Engineer: The target is a HicA family addiction module toxin from Cyanophyceae.

Target sequence: MSHHHSDVLKPKEVVRILEHLGFEHIRNHGSHQHFRDSAGRHTMVPVHPGSDLMPGLARRIAKEIGMSFEEFLSHR

Starting minibinder: QEEELFDQIDALYDIHEDHYIQLYQYEEQYDAVQNAPDAGSPANQALMGRLLRKIQRKQRIIARLQRRIERLKRRLLALQ

Analyst: None of these binders has been made or assayed, so every structure and binding effect is a prediction.

Engineer: What happens with K73→R and L77→I in the binder's second helix?

Analyst: The predicted effect is negative, so the starting design remains the incumbent. Arginine keeps lysine's contacts with target H42 and its salt bridge to target E64, but binder Q66 loses its hydrogen bond to E64. Position 77 shifts its packing from target R36 to H42. Either replacement could be responsible.

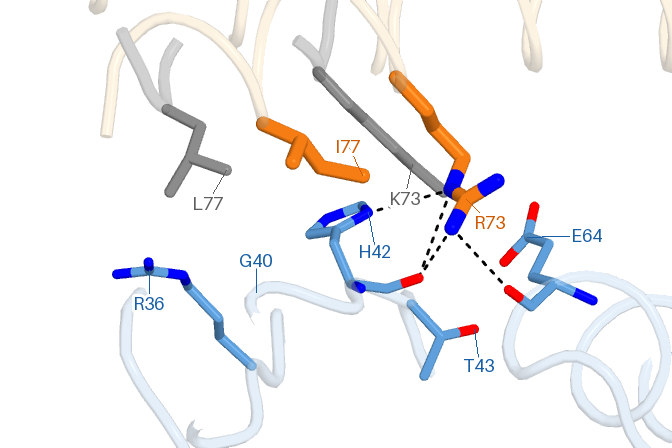
K73→R and L77→I near target R36, H42 and E64, with old side chains gray, new ones orange and target residues blue. Dashes in these pictures mark polar contacts in a single prediction; the text counts only contacts that most of the models share.

Engineer: How about F6→Q with D10→T, in the first helix?

Analyst: That candidate ranks far lower. In the incumbent, F6 rests against target R27 and H34, while D10 hydrogen-bonds to target H29, H32 and H34. With both replaced, the binder has no reliable predicted placement, so there are no new contacts to interpret.

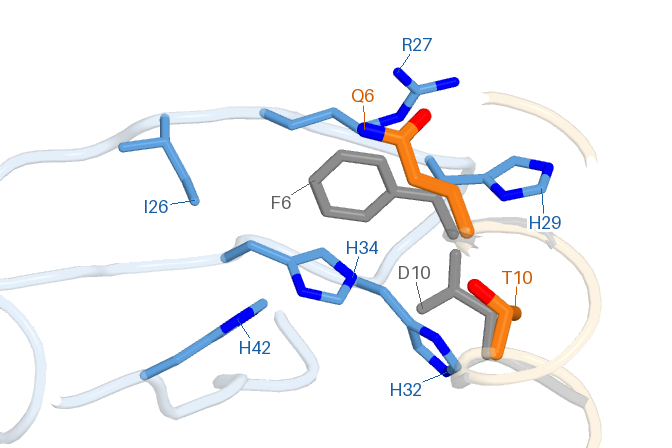
F6→Q and D10→T laid onto the incumbent's pose, near target R27, H29, H32 and H34.

Engineer: And D10→H alone?

Analyst: It is predicted to be strongly deleterious, and the binder's position is again uncertain. A bulkier ring probably cannot reproduce the hydrogen bonds that the compact carboxylate makes among the target's histidines.

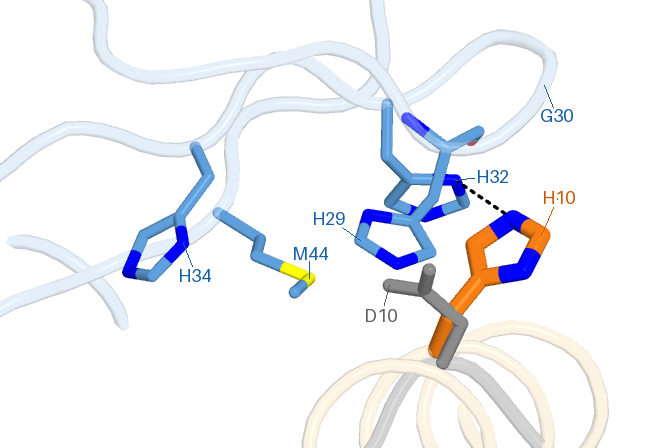
D10→H beside target H29, H32 and H34.

Engineer: What does F6→Y do together with D10→L?

Analyst: The predicted effect is strongly negative. Tyrosine lies against target R27, H29, H34 and M44 and hydrogen-bonds to H34. Leucine still touches target H29 and H32, but its side chain cannot hydrogen-bond. Binder D14 and Q66 also lose their bonds to target H32 and E64, respectively. The extra packing apparently cannot make up for the lost polar contacts.

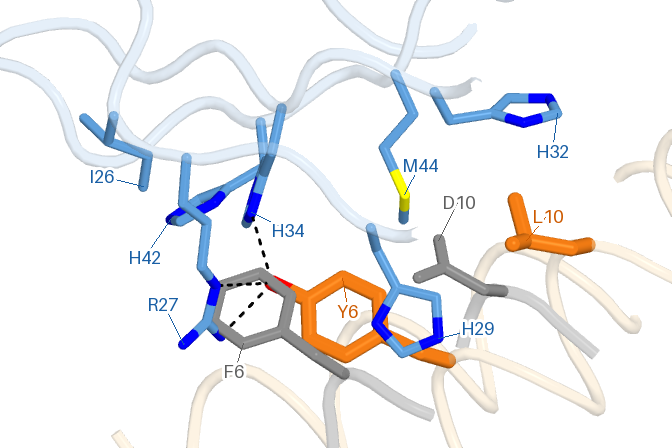
F6→Y and D10→L with target R27, H29, H32, H34 and M44.

Engineer: Suppose the replacements are Y24→V and E70→K, one in each helix.

Analyst: The pair is predicted to be neutral and is not kept. Valine preserves tyrosine's contact with target P55. Lysine removes a negative charge near target E64 but finds no lasting partner. Meanwhile binder Y20 reaches P55, and binder Q66 switches its hydrogen bond from target E64 to K63.

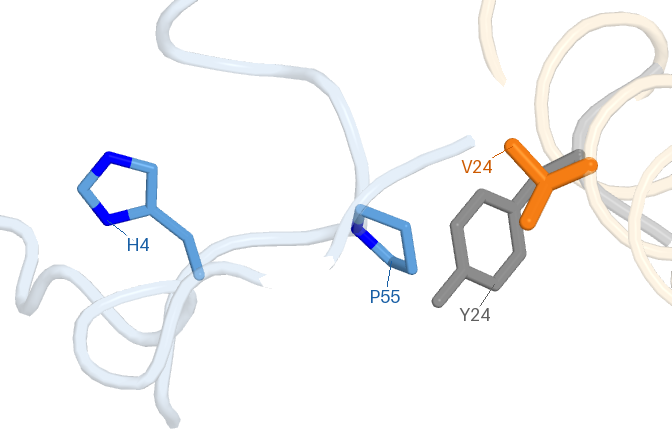
Y24→V near target H4 and P55.

Engineer: What about D10→L with F6 left in place?

Analyst: It ranks far lower, and no dependable binding arrangement emerges. Leucine is therefore damaging even without the tyrosine at 6, plausibly because it puts a hydrocarbon where the target's histidines had a hydrogen-bonding partner.

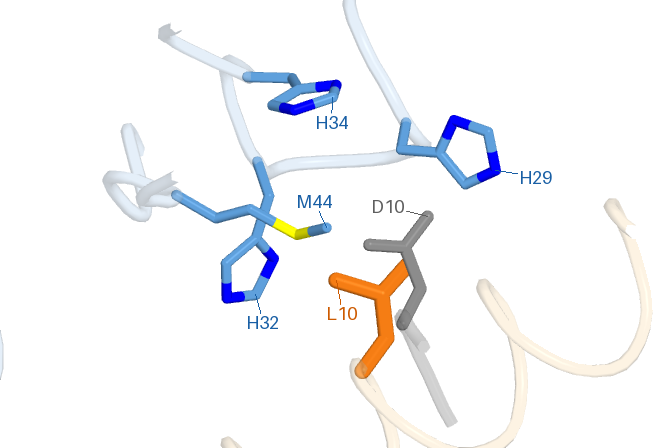
D10→L among target H29, H32, H34 and M44.

Engineer: Does A36→Q, in a binder loop, change anything?

Analyst: The ranking is essentially unchanged, and alanine stays. Neither side chain makes sustained contact with the target, which probably explains the indifference.

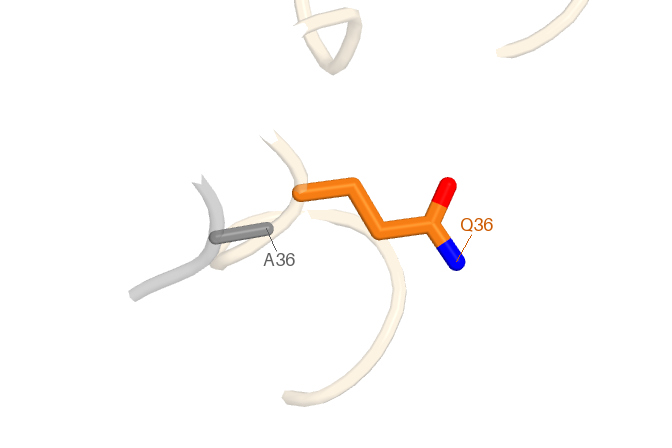
A36→Q, with no target residue close enough to be drawn.

Engineer: How does K73→E fare?

Analyst: It is predicted to be strongly deleterious. Glutamate still touches and hydrogen-bonds to target H42, but the salt bridge with target E64 gives way to neighboring negative charges, a likely source of repulsion. Elsewhere, binder Y13 loses its packing against E64, and binder D10 its bond to target H29.

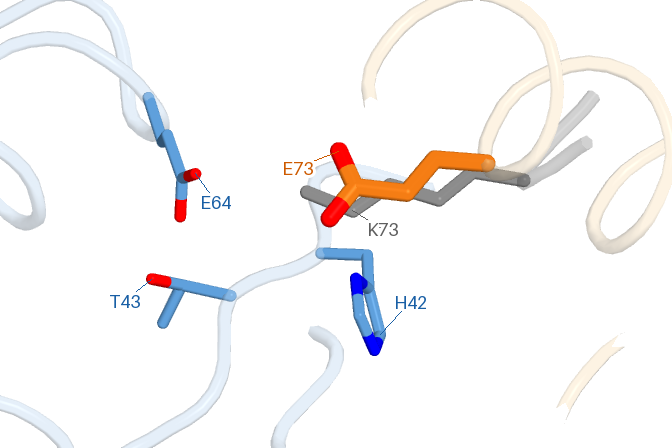
K73→E beside target H42, T43 and E64.

Engineer: What comes of E3→N and D10→N in the first helix?

Analyst: The predicted effect is neutral, so the incumbent stands. At position 3, a hydrogen bond to target R27 takes the place of a salt bridge. N10 keeps the bond to target H34 and the packing against H32, though not the bonds to H29 and H32, and binder Y24 gains contact with target G56. Asparagine is polar and shaped like aspartate, which suggests those properties matter more than charge at 10.

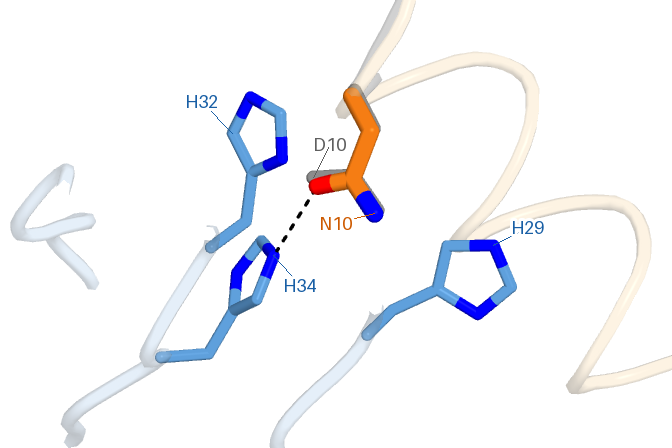
D10→N with target H29, H32 and H34.

Engineer: And K73→S?

Analyst: This candidate ranks much lower. Serine only grazes target H42, the salt bridge to target E64 is gone, and binder L77 comes away from target R36. Since serine adds no negative charge, repulsion cannot be the whole story at 73. Lysine's reach and positive charge both appear useful.

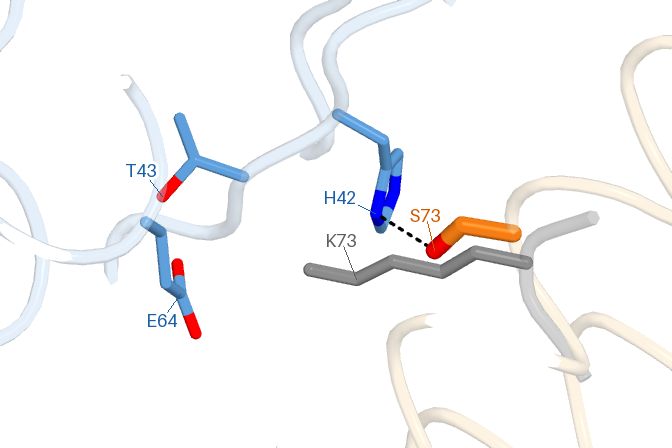
K73→S near target H42, T43 and E64.

Engineer: What if F6→Q is paired with Y24→L?

Analyst: The predicted effect is large and negative. Glutamine stays against target R27 but loses the ring's contact with target H34, while leucine covers target P55 and G56. Binder D10 gains a salt bridge to R27 and binder Y13 reaches H34, but D10 no longer nestles against target H32, nor binder I21 against target M54. The blame cannot be assigned to one replacement.

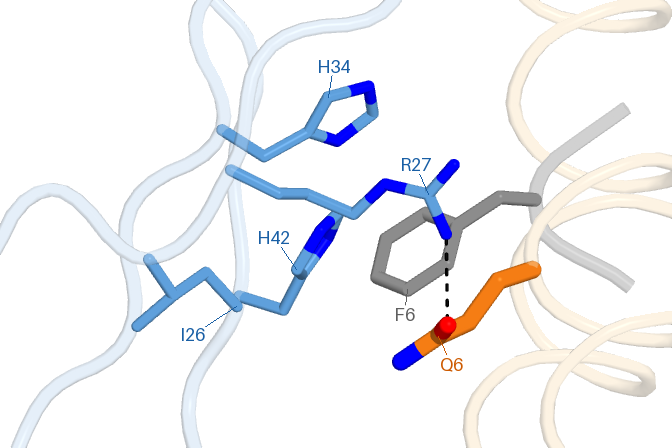
F6→Q beside target I26, R27, H34 and H42.

Engineer: How does D10→T do by itself?

Analyst: It ranks lower. Threonine touches target H29 and H32 but hydrogen-bonds only to H34, while binder F6 and I9 add packing against H29 and H34, respectively. Asparagine keeps that same bond in a neutral candidate, so threonine's branched shape or modest helix preference may contribute to the loss.

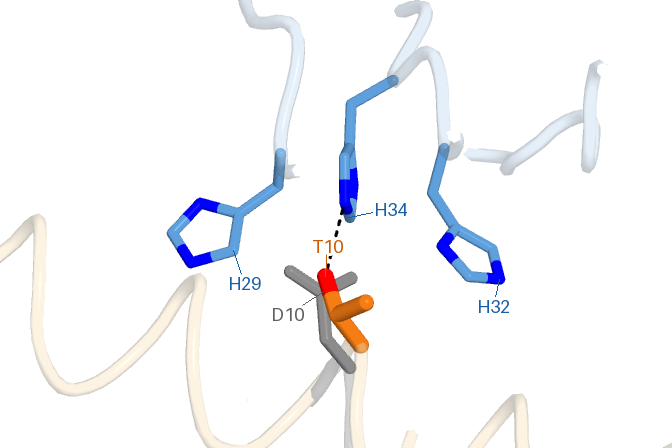
D10→T among target H29, H32 and H34.

Engineer: What is the prediction for F6→D?

Analyst: Neutral, and F6 stays. Aspartate gives up the contact with target H34 but remains against target R27 and forms a salt bridge with it. Binder D10 also pairs with R27, and binder Y13 reaches H34. Charge pairing at position 6, which glutamine cannot offer, may compensate for the missing ring.

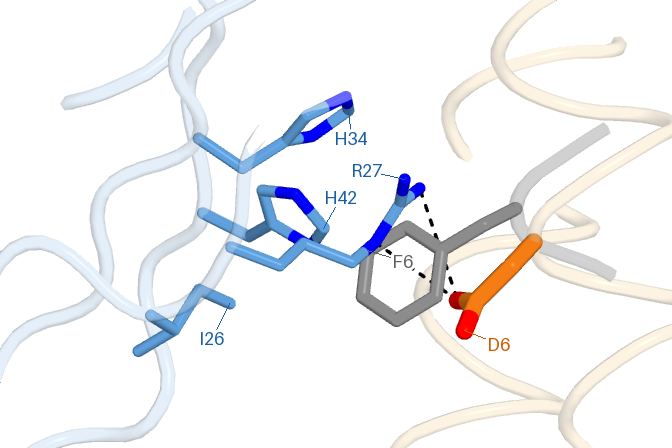
F6→D near target R27 and H34.

Engineer: Farther along that helix, what about I21→N?

Analyst: It ranks about level with the incumbent and is not adopted. Asparagine leans against target M54 as isoleucine does, so this contact does not seem to require a hydrophobic side chain.

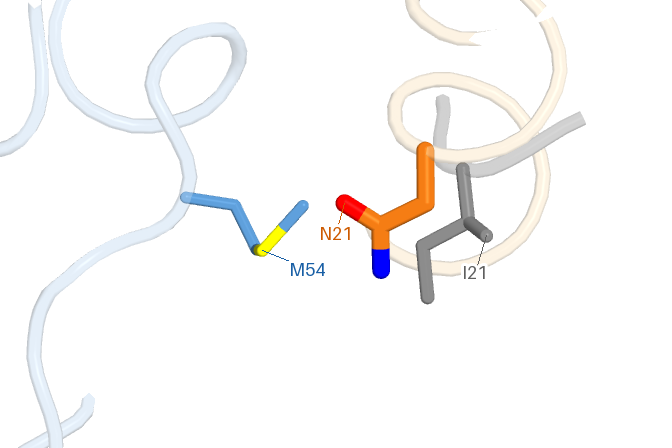
I21→N beside target M54.

Engineer: And D7→T on the binder?

Analyst: The predicted effect is negligible, so aspartate stays. It only brushes target H29 in the incumbent, and threonine has no consistent contact, so there appears to be little to lose.

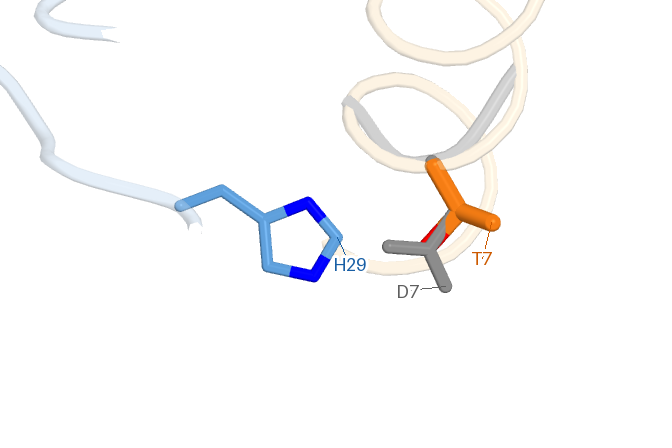
Binder D7→T near target H29.

Engineer: What do E17→D and Y20→H do in the first helix?

Analyst: They are predicted to be beneficial, and this candidate becomes the incumbent. E17 scarcely reaches target M54, whereas the shorter D17 sits against target L57 and forms a salt bridge with R60. Position 20 trades tyrosine's contact with target G56 for histidine's with R60, and binder Y24 picks up G56. Engaging that arginine by both charge and packing plausibly explains the gain, though neither replacement can be credited alone.

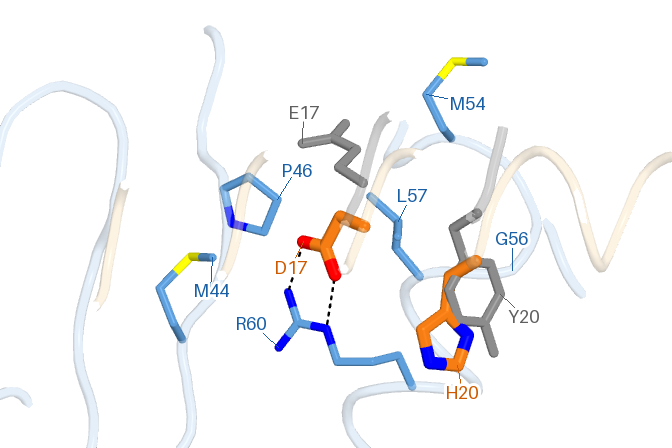
E17→D and Y20→H with target M54, G56, L57 and R60.

Engineer: On that background, what does D31→N do?

Analyst: It is predicted to be neutral and is not carried forward. Aspartate skims target M1, S2 and H3, while asparagine rests against M1 and hydrogen-bonds to its backbone. Chain ends are often mobile, which may be why the new bond is worth so little.

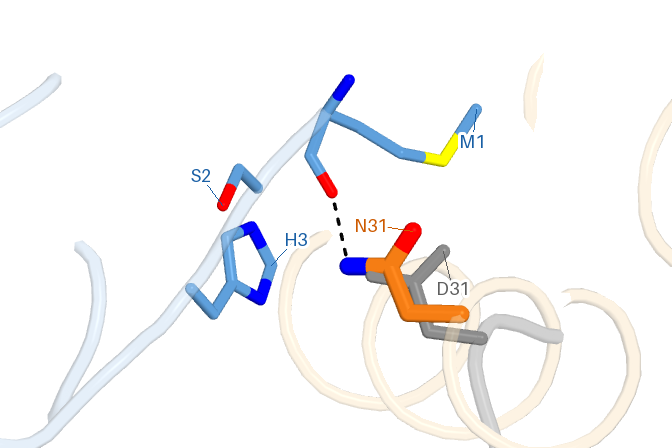
D31→N beside target M1, S2 and H3.

Engineer: How about H16→S in the first helix?

Analyst: The predicted effect is positive, and S16 joins D17 and H20 in the incumbent. Histidine lies against target R60, whereas serine has no regular contact with the target. Binder Y24 gains packing against target R59, and binder D10 loses its bond to target H32. These contacts do not clearly explain the gain, although a smaller neighbor might give R60 room to settle against the binder's D17 and H20.

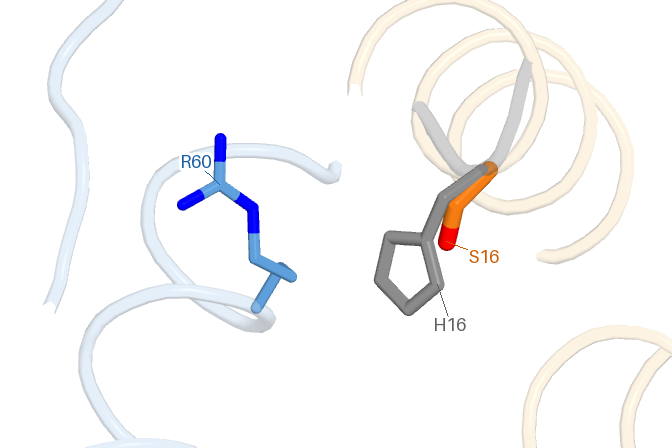
H16→S near target R60.

Engineer: What happens with L76→K in the second helix?

Analyst: It ranks lower, so leucine stays. Leucine makes only glancing contact with target R36 and H42. Lysine settles against H42 but brings a positive charge close to R36, probably causing repulsion. Binder L77 loses contact with R36, binder E2 loses its salt bridge to target R27, and binder F6 leaves target H29.

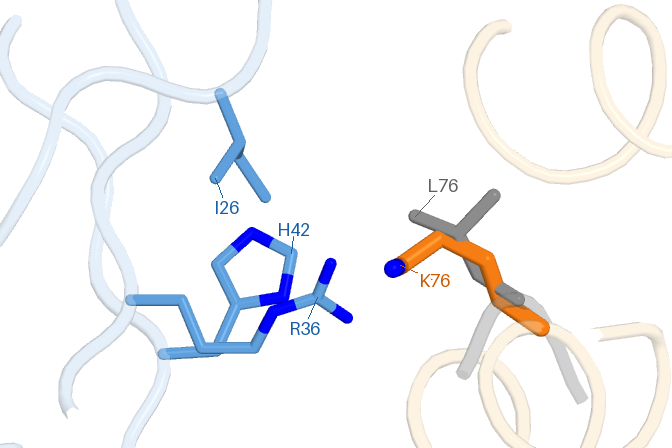
L76→K with target I26, R36 and H42.

Engineer: Which design is best overall?

Analyst: The one carrying H16→S, E17→D and Y20→H. It ranks far higher than the start, and its interface is predicted with confidence.

Final sequence: QEEELFDQIDALYDISDDHHIQLYQYEEQYDAVQNAPDAGSPANQALMGRLLRKIQRKQRIIARLQRRIERLKRRLLALQ

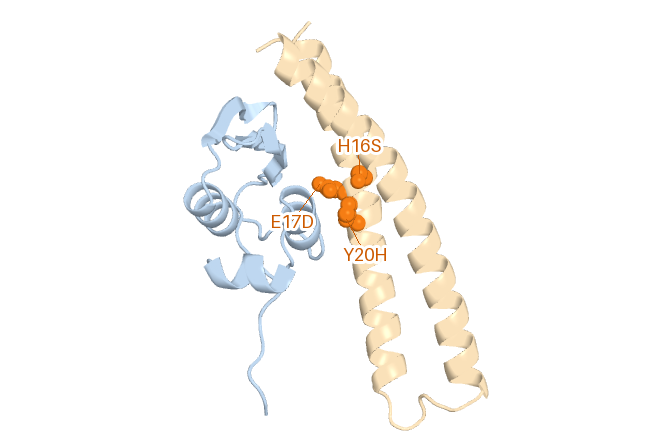
The whole final complex, with the target pale blue, the binder pale orange and the side chains that differ from the start as orange spheres.

Engineer: So what does this target want from a binder?

Analyst: The predictions favor a compact hydrogen-bonding residue at binder position 10, facing target H29, H32 and H34. Aspartate suits it, and asparagine appears tolerable. Beside it, position 6 can meet target R27 with either phenylalanine's ring or aspartate's charge. On the second helix, they favor lysine at 73, which reaches the backbone of target H42 and pairs with E64.

Around target L57 and R60, the preferred combination is aspartate at 17 with histidine at 20, plus a small serine at 16. Binder Y13 lies across target M44, R60 and E64, though no candidate probes its importance. Binder positions 7, 21, 31 and 36 accept the replacements tried.

The predictions argue against leucine, histidine or threonine at 10, a short or acidic residue at 73, and lysine at 76 near target R36. Glutamine at 6 is also suspect, although it appears only alongside other replacements.